A phenylalanine on a loop, followed by two prolines, is the landmark of this site on the target, a CENP-V/GFA domain-containing protein. All structures and binding outcomes here are computed, not measured.

Target sequence: MPDLPATGSCRCGALQVEVSAPPIMTAACHCRGCQKMSASAFSLTAMVPARGFRVVSGTPVQGGIKGPVCSHFHCAACFAWVFTRITGMEDLVNIRPVMFDRPAWCEPFIETLCAEKLPWFTTPARHHFDGFPPEDRFAGLMAEFADAMAGRL

Starting minibinder, 66 residues: GLTPAQKIKGTAPFILAMGGEEYLFEQIKKEKKKLSKKEREEFMKELIEHFSEKHPEFLKELLKRQ

Predicted complex (target, then binder):
Amino acid sequence: MPDLPATGSCRCGALQVEVSAPPIMTAACHCRGCQKMSASAFSLTAMVPARGFRVVSGTPVQGGIKGPVCSHFHCAACFAWVFTRITGMEDLVNIRPVMFDRPAWCEPFIETLCAEKLPWFTTPARHHFDGFPPEDRFAGLMAEFADAMAGRL
Amino acid sequence: GLTPAQKIKGTAPFILAMGGEEYLFEQIKKEKKKLSKKEREEFMKELIEHFSEKHPEFLKELLKRQ
């Protein structure tokens, strides 16, 4: 049903990106850093294969906060946070799914850092973690995501 | 069961892929705090070996925080 490729854009339209492979995970992160970067209760992430991601218009600039491995990319004009690259994980890109007209990409499947969640807030996420999922849950979560979301992405 | 280093090494790729590098630093600090001085040396040696090839920028910052 959902057609690929999909185009997403920053708020002002100057930075446009294309996704040609479906997300392999969707998440809401409740940490205080994500709250501050999103000016919201959480950040939303869709993890996509890098081979299915490209910038089609505009020039992204690095912004927000730079970690040793996290590089956050923004529109140079409106400063919307659009995607994140992780050094050492070049086969993946973390997109802000709200930049696309794809409601299923915006639905978090997991929640991380719930230990820092605003107490009045809830999401439809199926799995909730005070931090991040433990190692023995990784393969099962990825498989469950693929099974649950295959027709909707 | 898993040693502290094995726990970190097993979870690190997923945490990093999701942009959770600060959480990973805190988990390393937490695990290290539980260890004796000799155990900490072995713990850090294992992490250095693990991160040196795939995540050298993370390792560089980790060593600065020590």
């Amino acid at each position: 049903m959902p057609d690929l490729p999909a185009t997403g854009s920053c708020r002002c339209g100057a930075l446009q990106v294309e996704v040609s492979a479906p997300p392999i995970m969707t998440a809401a992160c409740h940490c205080r850093g994500c709250q501050k970067m999103s000016a919201s209760a959480f950040s939303l992430t869709a993890m996509v294969p890098a081979r299915g991601f490209r910038v089609v218009s505009g020039t992204p600039v690095q912004g927000g906060i730079k970690g040793p491995v996290c590089s956050h990319f923004h529109c140079a004009a409106c400063f919307a946070w659009v995607f994140t690259r992780i050094t050492g994980m070049e086969d993946l890109v973390n997109i802000r799914p709200v930049m696309f007209d794809r409601p299923a990409w915006c639905e978090p499947f997991i929640e991380t850092l719930c230990a820092e969640k605003l107490p009045w807030f809830t999401t439809p996420a199926r799995h909730h973690f005070d931090g991040f999922p433990p190692e023995d849950r990784f393969a099962g979560l990825m498989a469950e995501f693929a099974d649950a979301m295959a027709g909707r992405l | 069961g898993l040693t502290p280093a094995q726990k970190i090494k097993g979870t690190a790729p997923f945490i990093l892929a999701m942009g959770g590098e600060e959480y990973l630093f805190e988990q390393i600090k937490k695990e290290k705090k539980k260890l004796s001085k000799k155990e900490r040396e072995e713990f850090m040696k294992e992490l250095i070996e693990h991160f040196s090839e795939k995540h050298p920028e993370f390792l560089k910052e980790l060593l600065k925080r020590q």

That phenylalanine is target F132. The binder's first helix lies against it and reaches target M47, M89 and F138, while its second helix meets target residues G67 to C70.

## Candidate 1: I15A

Is I15A an improvement or a regression over the starting design?

Prediction: An improvement. Position 15, in the binder's first helix, touches target F132 with either side chain, and binder P13 now reaches target E135. The smaller, helix-friendly alanine may let the helix settle closer. This becomes the running best.

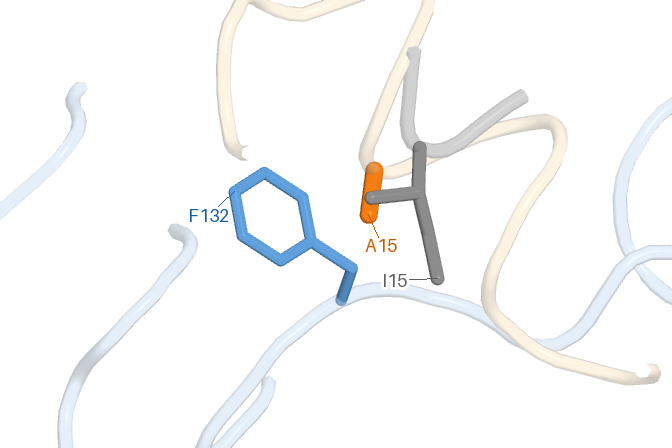
I15A beside target F132, with the old side chain gray, the new one orange and target residues blue. The close-ups each come from a single predicted structure, whose polar contacts are dashed; only those that persist from model to model count as bonds in the text.

## Candidate 2: F14W

Would F14W bind any differently from the running best?

Prediction: No, essentially no differently. In the first helix, the larger ring keeps target P133 and F138 but trades I110 for M25 and L141, apparently an even exchange. The running best stands.

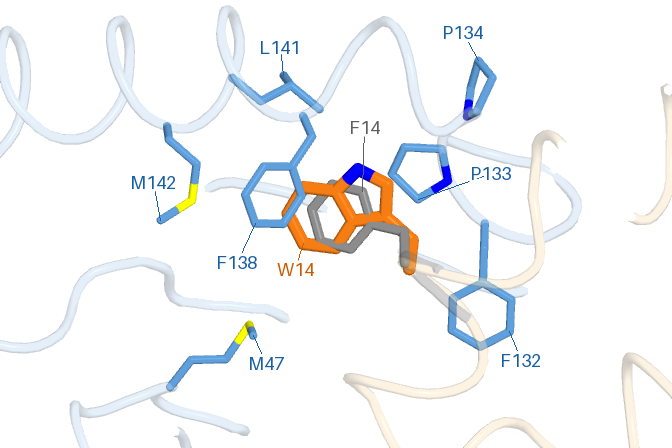
F14W among target F132, P133, F138 and L141.

## Candidate 3: P13F, F14W

Would dropping P13F with F14W from the panel mean missing a better binder?

Prediction: No, it binds about the same. Binder F13 keeps proline's contact with target E135 and adds M89 and F138. Binder W14 exchanges target I110 for M25, and binder M18 exchanges target M47 for T112. Neither replacement is kept.

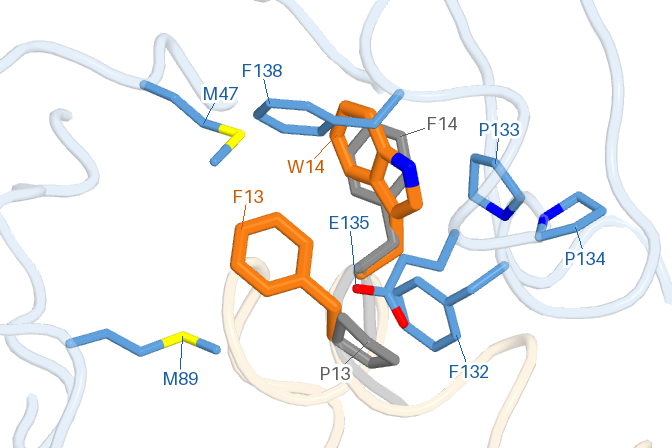
P13F and F14W near target M89, P133, E135 and F138.

## Candidate 4: P13F

Would P13F alone be a gain or a loss for binding?

Prediction: Neither one. The new ring again reaches target M89 and F138, but binder F14 leaves target I110, perhaps cancelling the benefit. The running best still carries only I15A.

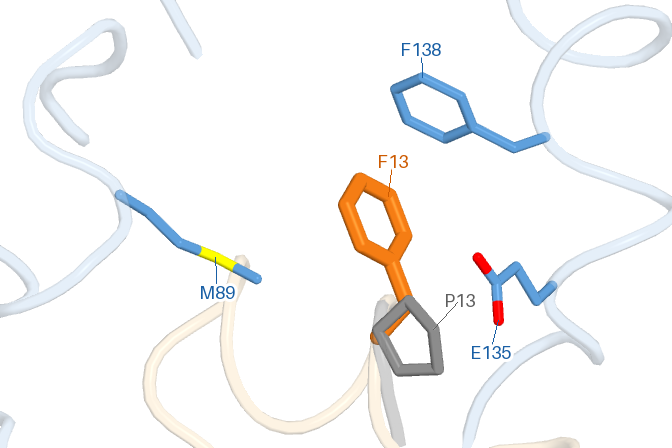
P13F beside target M89, E135 and F138.

## Candidate 5: T11D, F14I, A15Y, E21F

Are T11D, F14I, A15Y and E21F together an improvement or a regression?

Prediction: A large regression, with no reliable placement of the binder. Beforehand, binder T11 grazes the target's F132 loop, F14 and A15 rest on it, and binder E21, in the second helix, hydrogen-bonds to the backbone of target V69 and C70. A phenylalanine side chain cannot make those bonds, and tyrosine may crowd position 15, but no single cause is isolated.

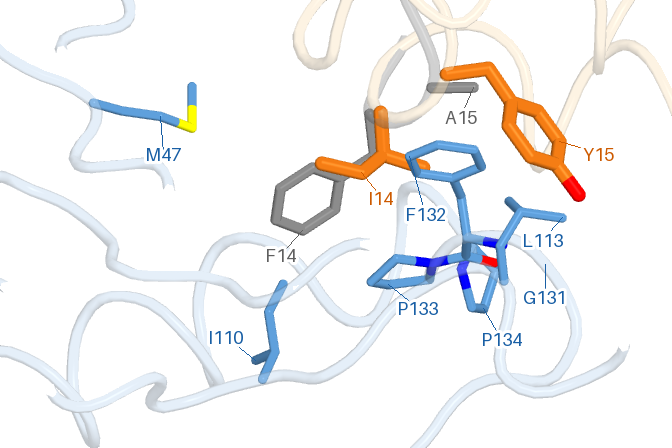
F14I and A15Y, laid onto the earlier design's pose, near target I110, L113, F132 and P133.

## Candidate 6: F14W, E57A

Would F14W with E57A change how the binder holds the target?

Prediction: No, binding stays much the same. Binder W14 again swaps target I110 for M25 and L141. In the fourth helix, shortening E57 largely removes its contact with target T87, which seems to matter little. The running best is unchanged.

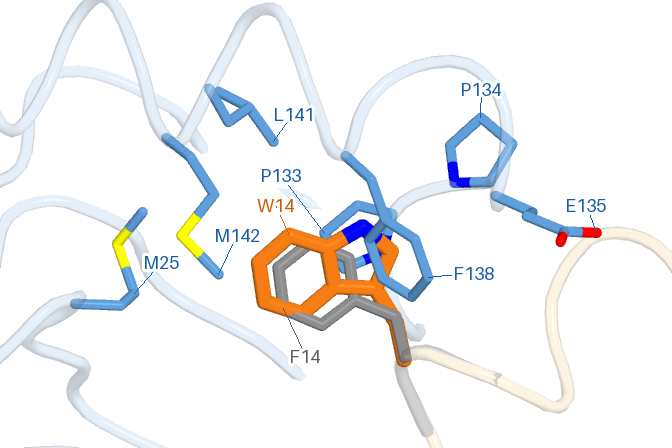
F14W among target M25, P133, F138 and L141.

## Candidate 7: T11I, A15I

Would skipping T11I with A15I mean overlooking a better binder?

Prediction: No, binding declines sharply. Binder T11 and A15 both sit by target F132, and with isoleucines there the binder's position becomes uncertain. Two bulky, branched side chains a helical turn apart may crowd that loop, though there are no dependable contacts to confirm it.

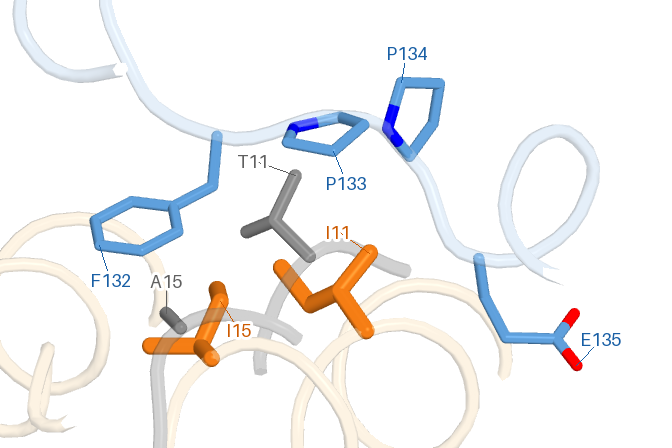
T11I and A15I by target F132, P133, P134 and E135.

## Candidate 8: P13F, F14W, A17L, E57A

Would combining P13F, F14W, A17L and E57A be a gain or a loss?

Prediction: A gain. In the first helix, L17 retains alanine's contact with target M89 and its backbone hydrogen bond to target N94, while extending to the hydrophobic M47 and F138. Binder W14 now keeps target I110, adds F132 and L141, and hydrogen-bonds to the backbone of P134. Binder F13 adds target M89 and F138, while A57 only skims target T87.

Elsewhere, binder K54 forms a salt bridge with target E135. The enlarged side chains may work together to seat the helix, so none takes sole credit. All four enter the running best.

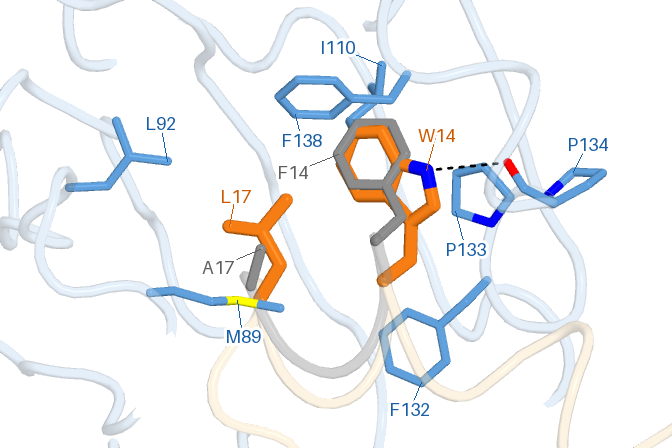
F14W and A17L among target M89, I110, F132, P134 and F138.

## Candidate 9: T11I, G20V

Is T11I with G20V a step forward or back for binding?

Prediction: A step forward. Binder T11 only brushes target F132, and G20, in the loop after the first helix, hardly reaches target C70. Their replacements both rest against target F132, plausibly burying more of its ring. Both are carried forward, their shares unresolved. Isoleucine at 11 is thus acceptable in this setting, where position 15 remains alanine.

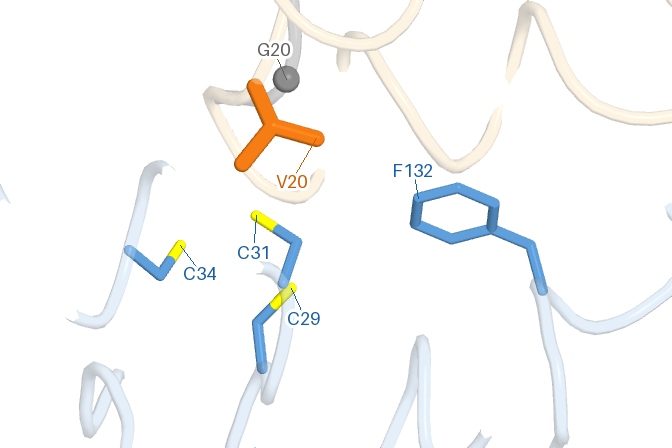
G20V near target C29, C31, C34 and F132.

## Candidate 10: L17A

Would L17A bind any differently from the running best?

Prediction: Yes, more weakly. Alanine preserves the contact with target M89 and the backbone bond to N94 but falls short of M47 and F138. This lone reversal suggests that leucine's hydrophobic reach contributes, and L17 stays.

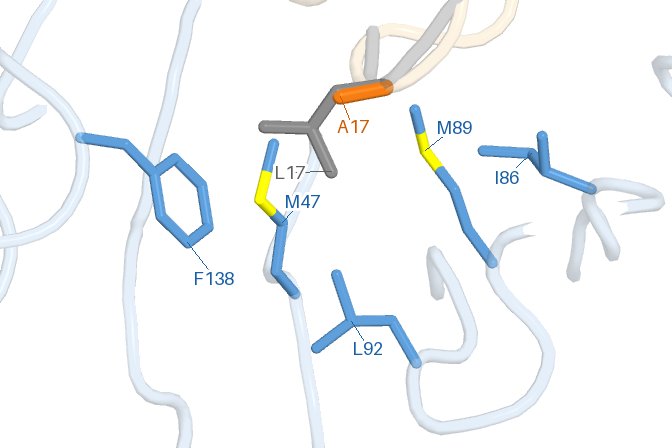
L17A facing target M47, M89 and F138.

## Candidate 11: F13R, F58Y

Would leaving out F13R with F58Y cost the panel a better binder?

Prediction: No, binding falls steeply. Binder R13 forms a salt bridge with target E135 but gives up M89, and binder K54 loses its own bridge to E135. Binder W14 loses target L141 and the bond to P134, while position 58, in the fourth helix, loosens from target V69. The new charge pair seems merely to displace an existing one while packing suffers, though either replacement could be responsible.

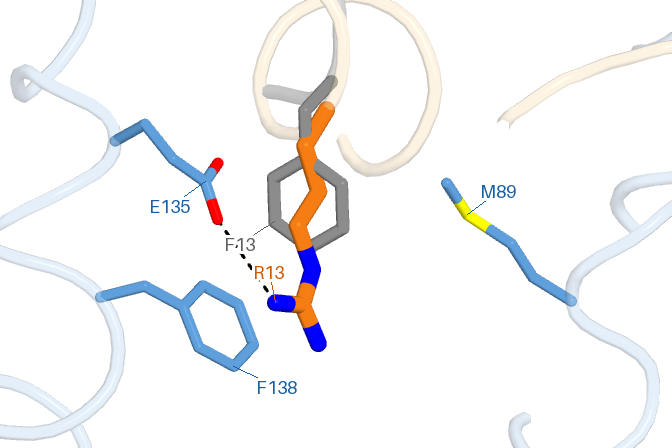
F13R beside target M89, E135 and F138.

## Candidate 12: G19V, E21W

Would G19V with E21W be a gain or a loss?

Prediction: A large loss, leaving no trustworthy bound arrangement. Binder G19 lies in a loop close to target C70, H72 and N94, where valine may not fit. Tryptophan at 21 lacks the carboxylate that accepts hydrogen bonds from the target's V69 and C70 backbone. Either could explain the result.

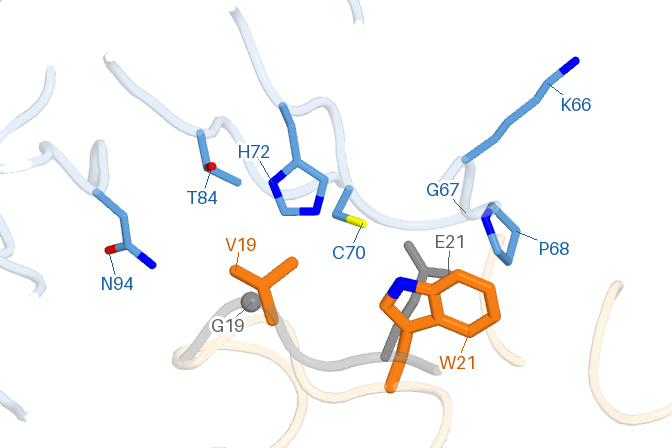
G19V and E21W near target P68, C70, H72 and N94.

## Candidate 13: W14G, V20W

Does W14G with V20W improve on the running best or fall behind it?

Prediction: It falls far behind. Glycine gives up binder W14's packing and hydrogen bond, scarcely meeting target F132 and P133, and may also weaken the helix. Binder W20 keeps target F132 and adds C29, C31, G33 and M37, but these contacts apparently fail to compensate, or are themselves unfavorable.

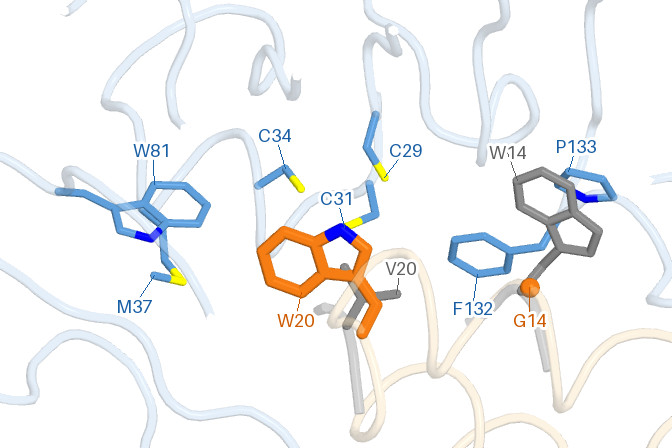
W14G and V20W with target C29, C31, M37, F132 and P133.

## Candidate 14: W14F

Would W14F make any difference to binding?

Prediction: Yes, it binds more weakly. Phenylalanine stays against target F132, P133 and F138 but loses I110 and L141, and it has no ring NH to bond with the P134 backbone. The two rings perform alike in candidate 2, where that bond is absent, so tryptophan's advantage probably depends on the surrounding replacements.

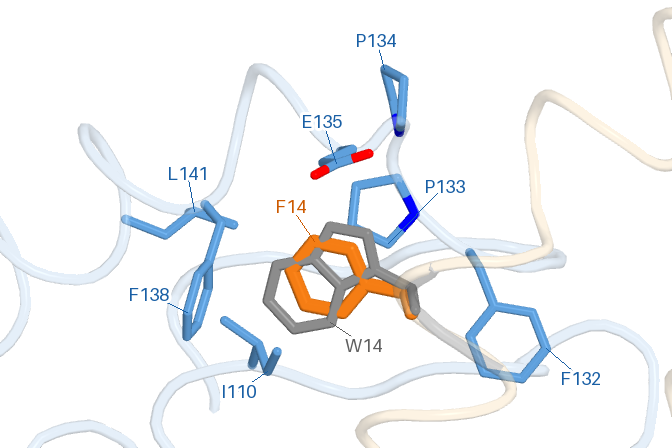
W14F among target I110, F132, P134, F138 and L141.

## Candidate 15: W14V

Would setting W14V aside mean missing a better binder?

Prediction: No, binding drops greatly. Valine also touches target F132, P133 and F138 while losing I110, L141 and the P134 bond. Contacts alone hardly explain why it costs more than phenylalanine; its smaller surface and lower helix preference are plausible reasons.

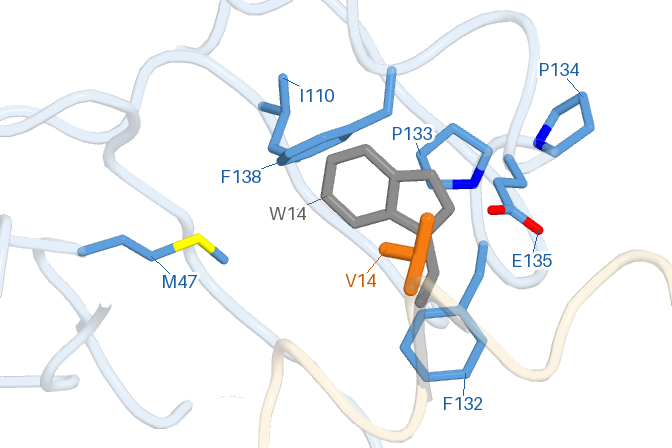
W14V near target I110, F132, P133 and F138.

## Candidate 16: M18Q

Would M18Q be a gain or a loss for binding?

Prediction: A loss. At the end of the first helix, glutamine keeps target F132 and gains a hydrogen bond to T112, but leaves A27. That bond may not repay the cost of taking a polar amide out of water. Binder M18 stays.

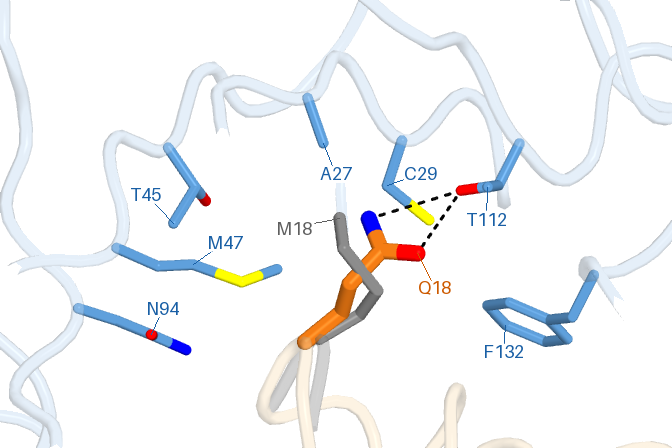
M18Q among target A27, M47, T112 and F132.

## What this target wants

The best design overall is candidate 9, predicted to bind far better than the start. It carries T11I, P13F, F14W, I15A, A17L, G20V and E57A.

Final sequence: GLTPAQKIKGIAFWALLMGVEEYLFEQIKKEKKKLSKKEREEFMKELIEHFSEKHPAFLKELLKRQ

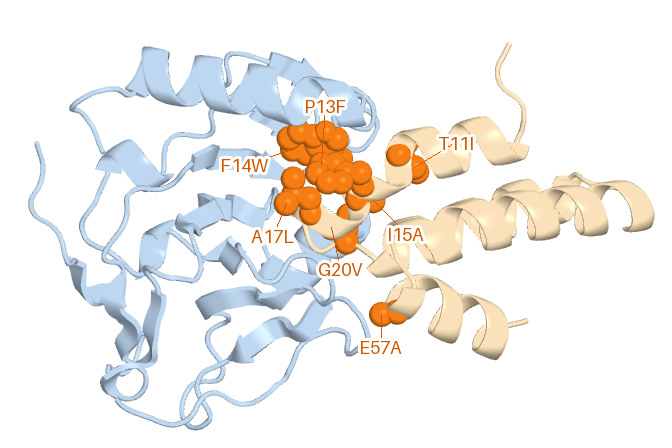
The final complex, with the target pale blue, the binder pale orange and side chains that differ from the start as orange spheres.

The predictions favor a hydrophobic face on the binder's first helix, fitted around target F132 and F138. Single replacements support a small alanine at binder position 15, leucine at 17 reaching target M47 and F138, and methionine over glutamine at 18. In the final setting, position 14 prefers tryptophan, which spans target I110 to L141 and bonds to the P134 backbone. Binder I11, F13 and V20 extend this face, although their support comes only from combinations.

Polar contacts border it: binder E21 with the backbone of target V69 and C70, and binder K54 with target E135. Neither is tested alone, but both seem worth preserving.

The predictions disfavor shrinking binder positions 14 or 17 and making 18 polar. Less certainly, because these changes come in groups, they warn against bulk at both 11 and 15, arginine at 13, valine at 19 and aromatic rings at 21.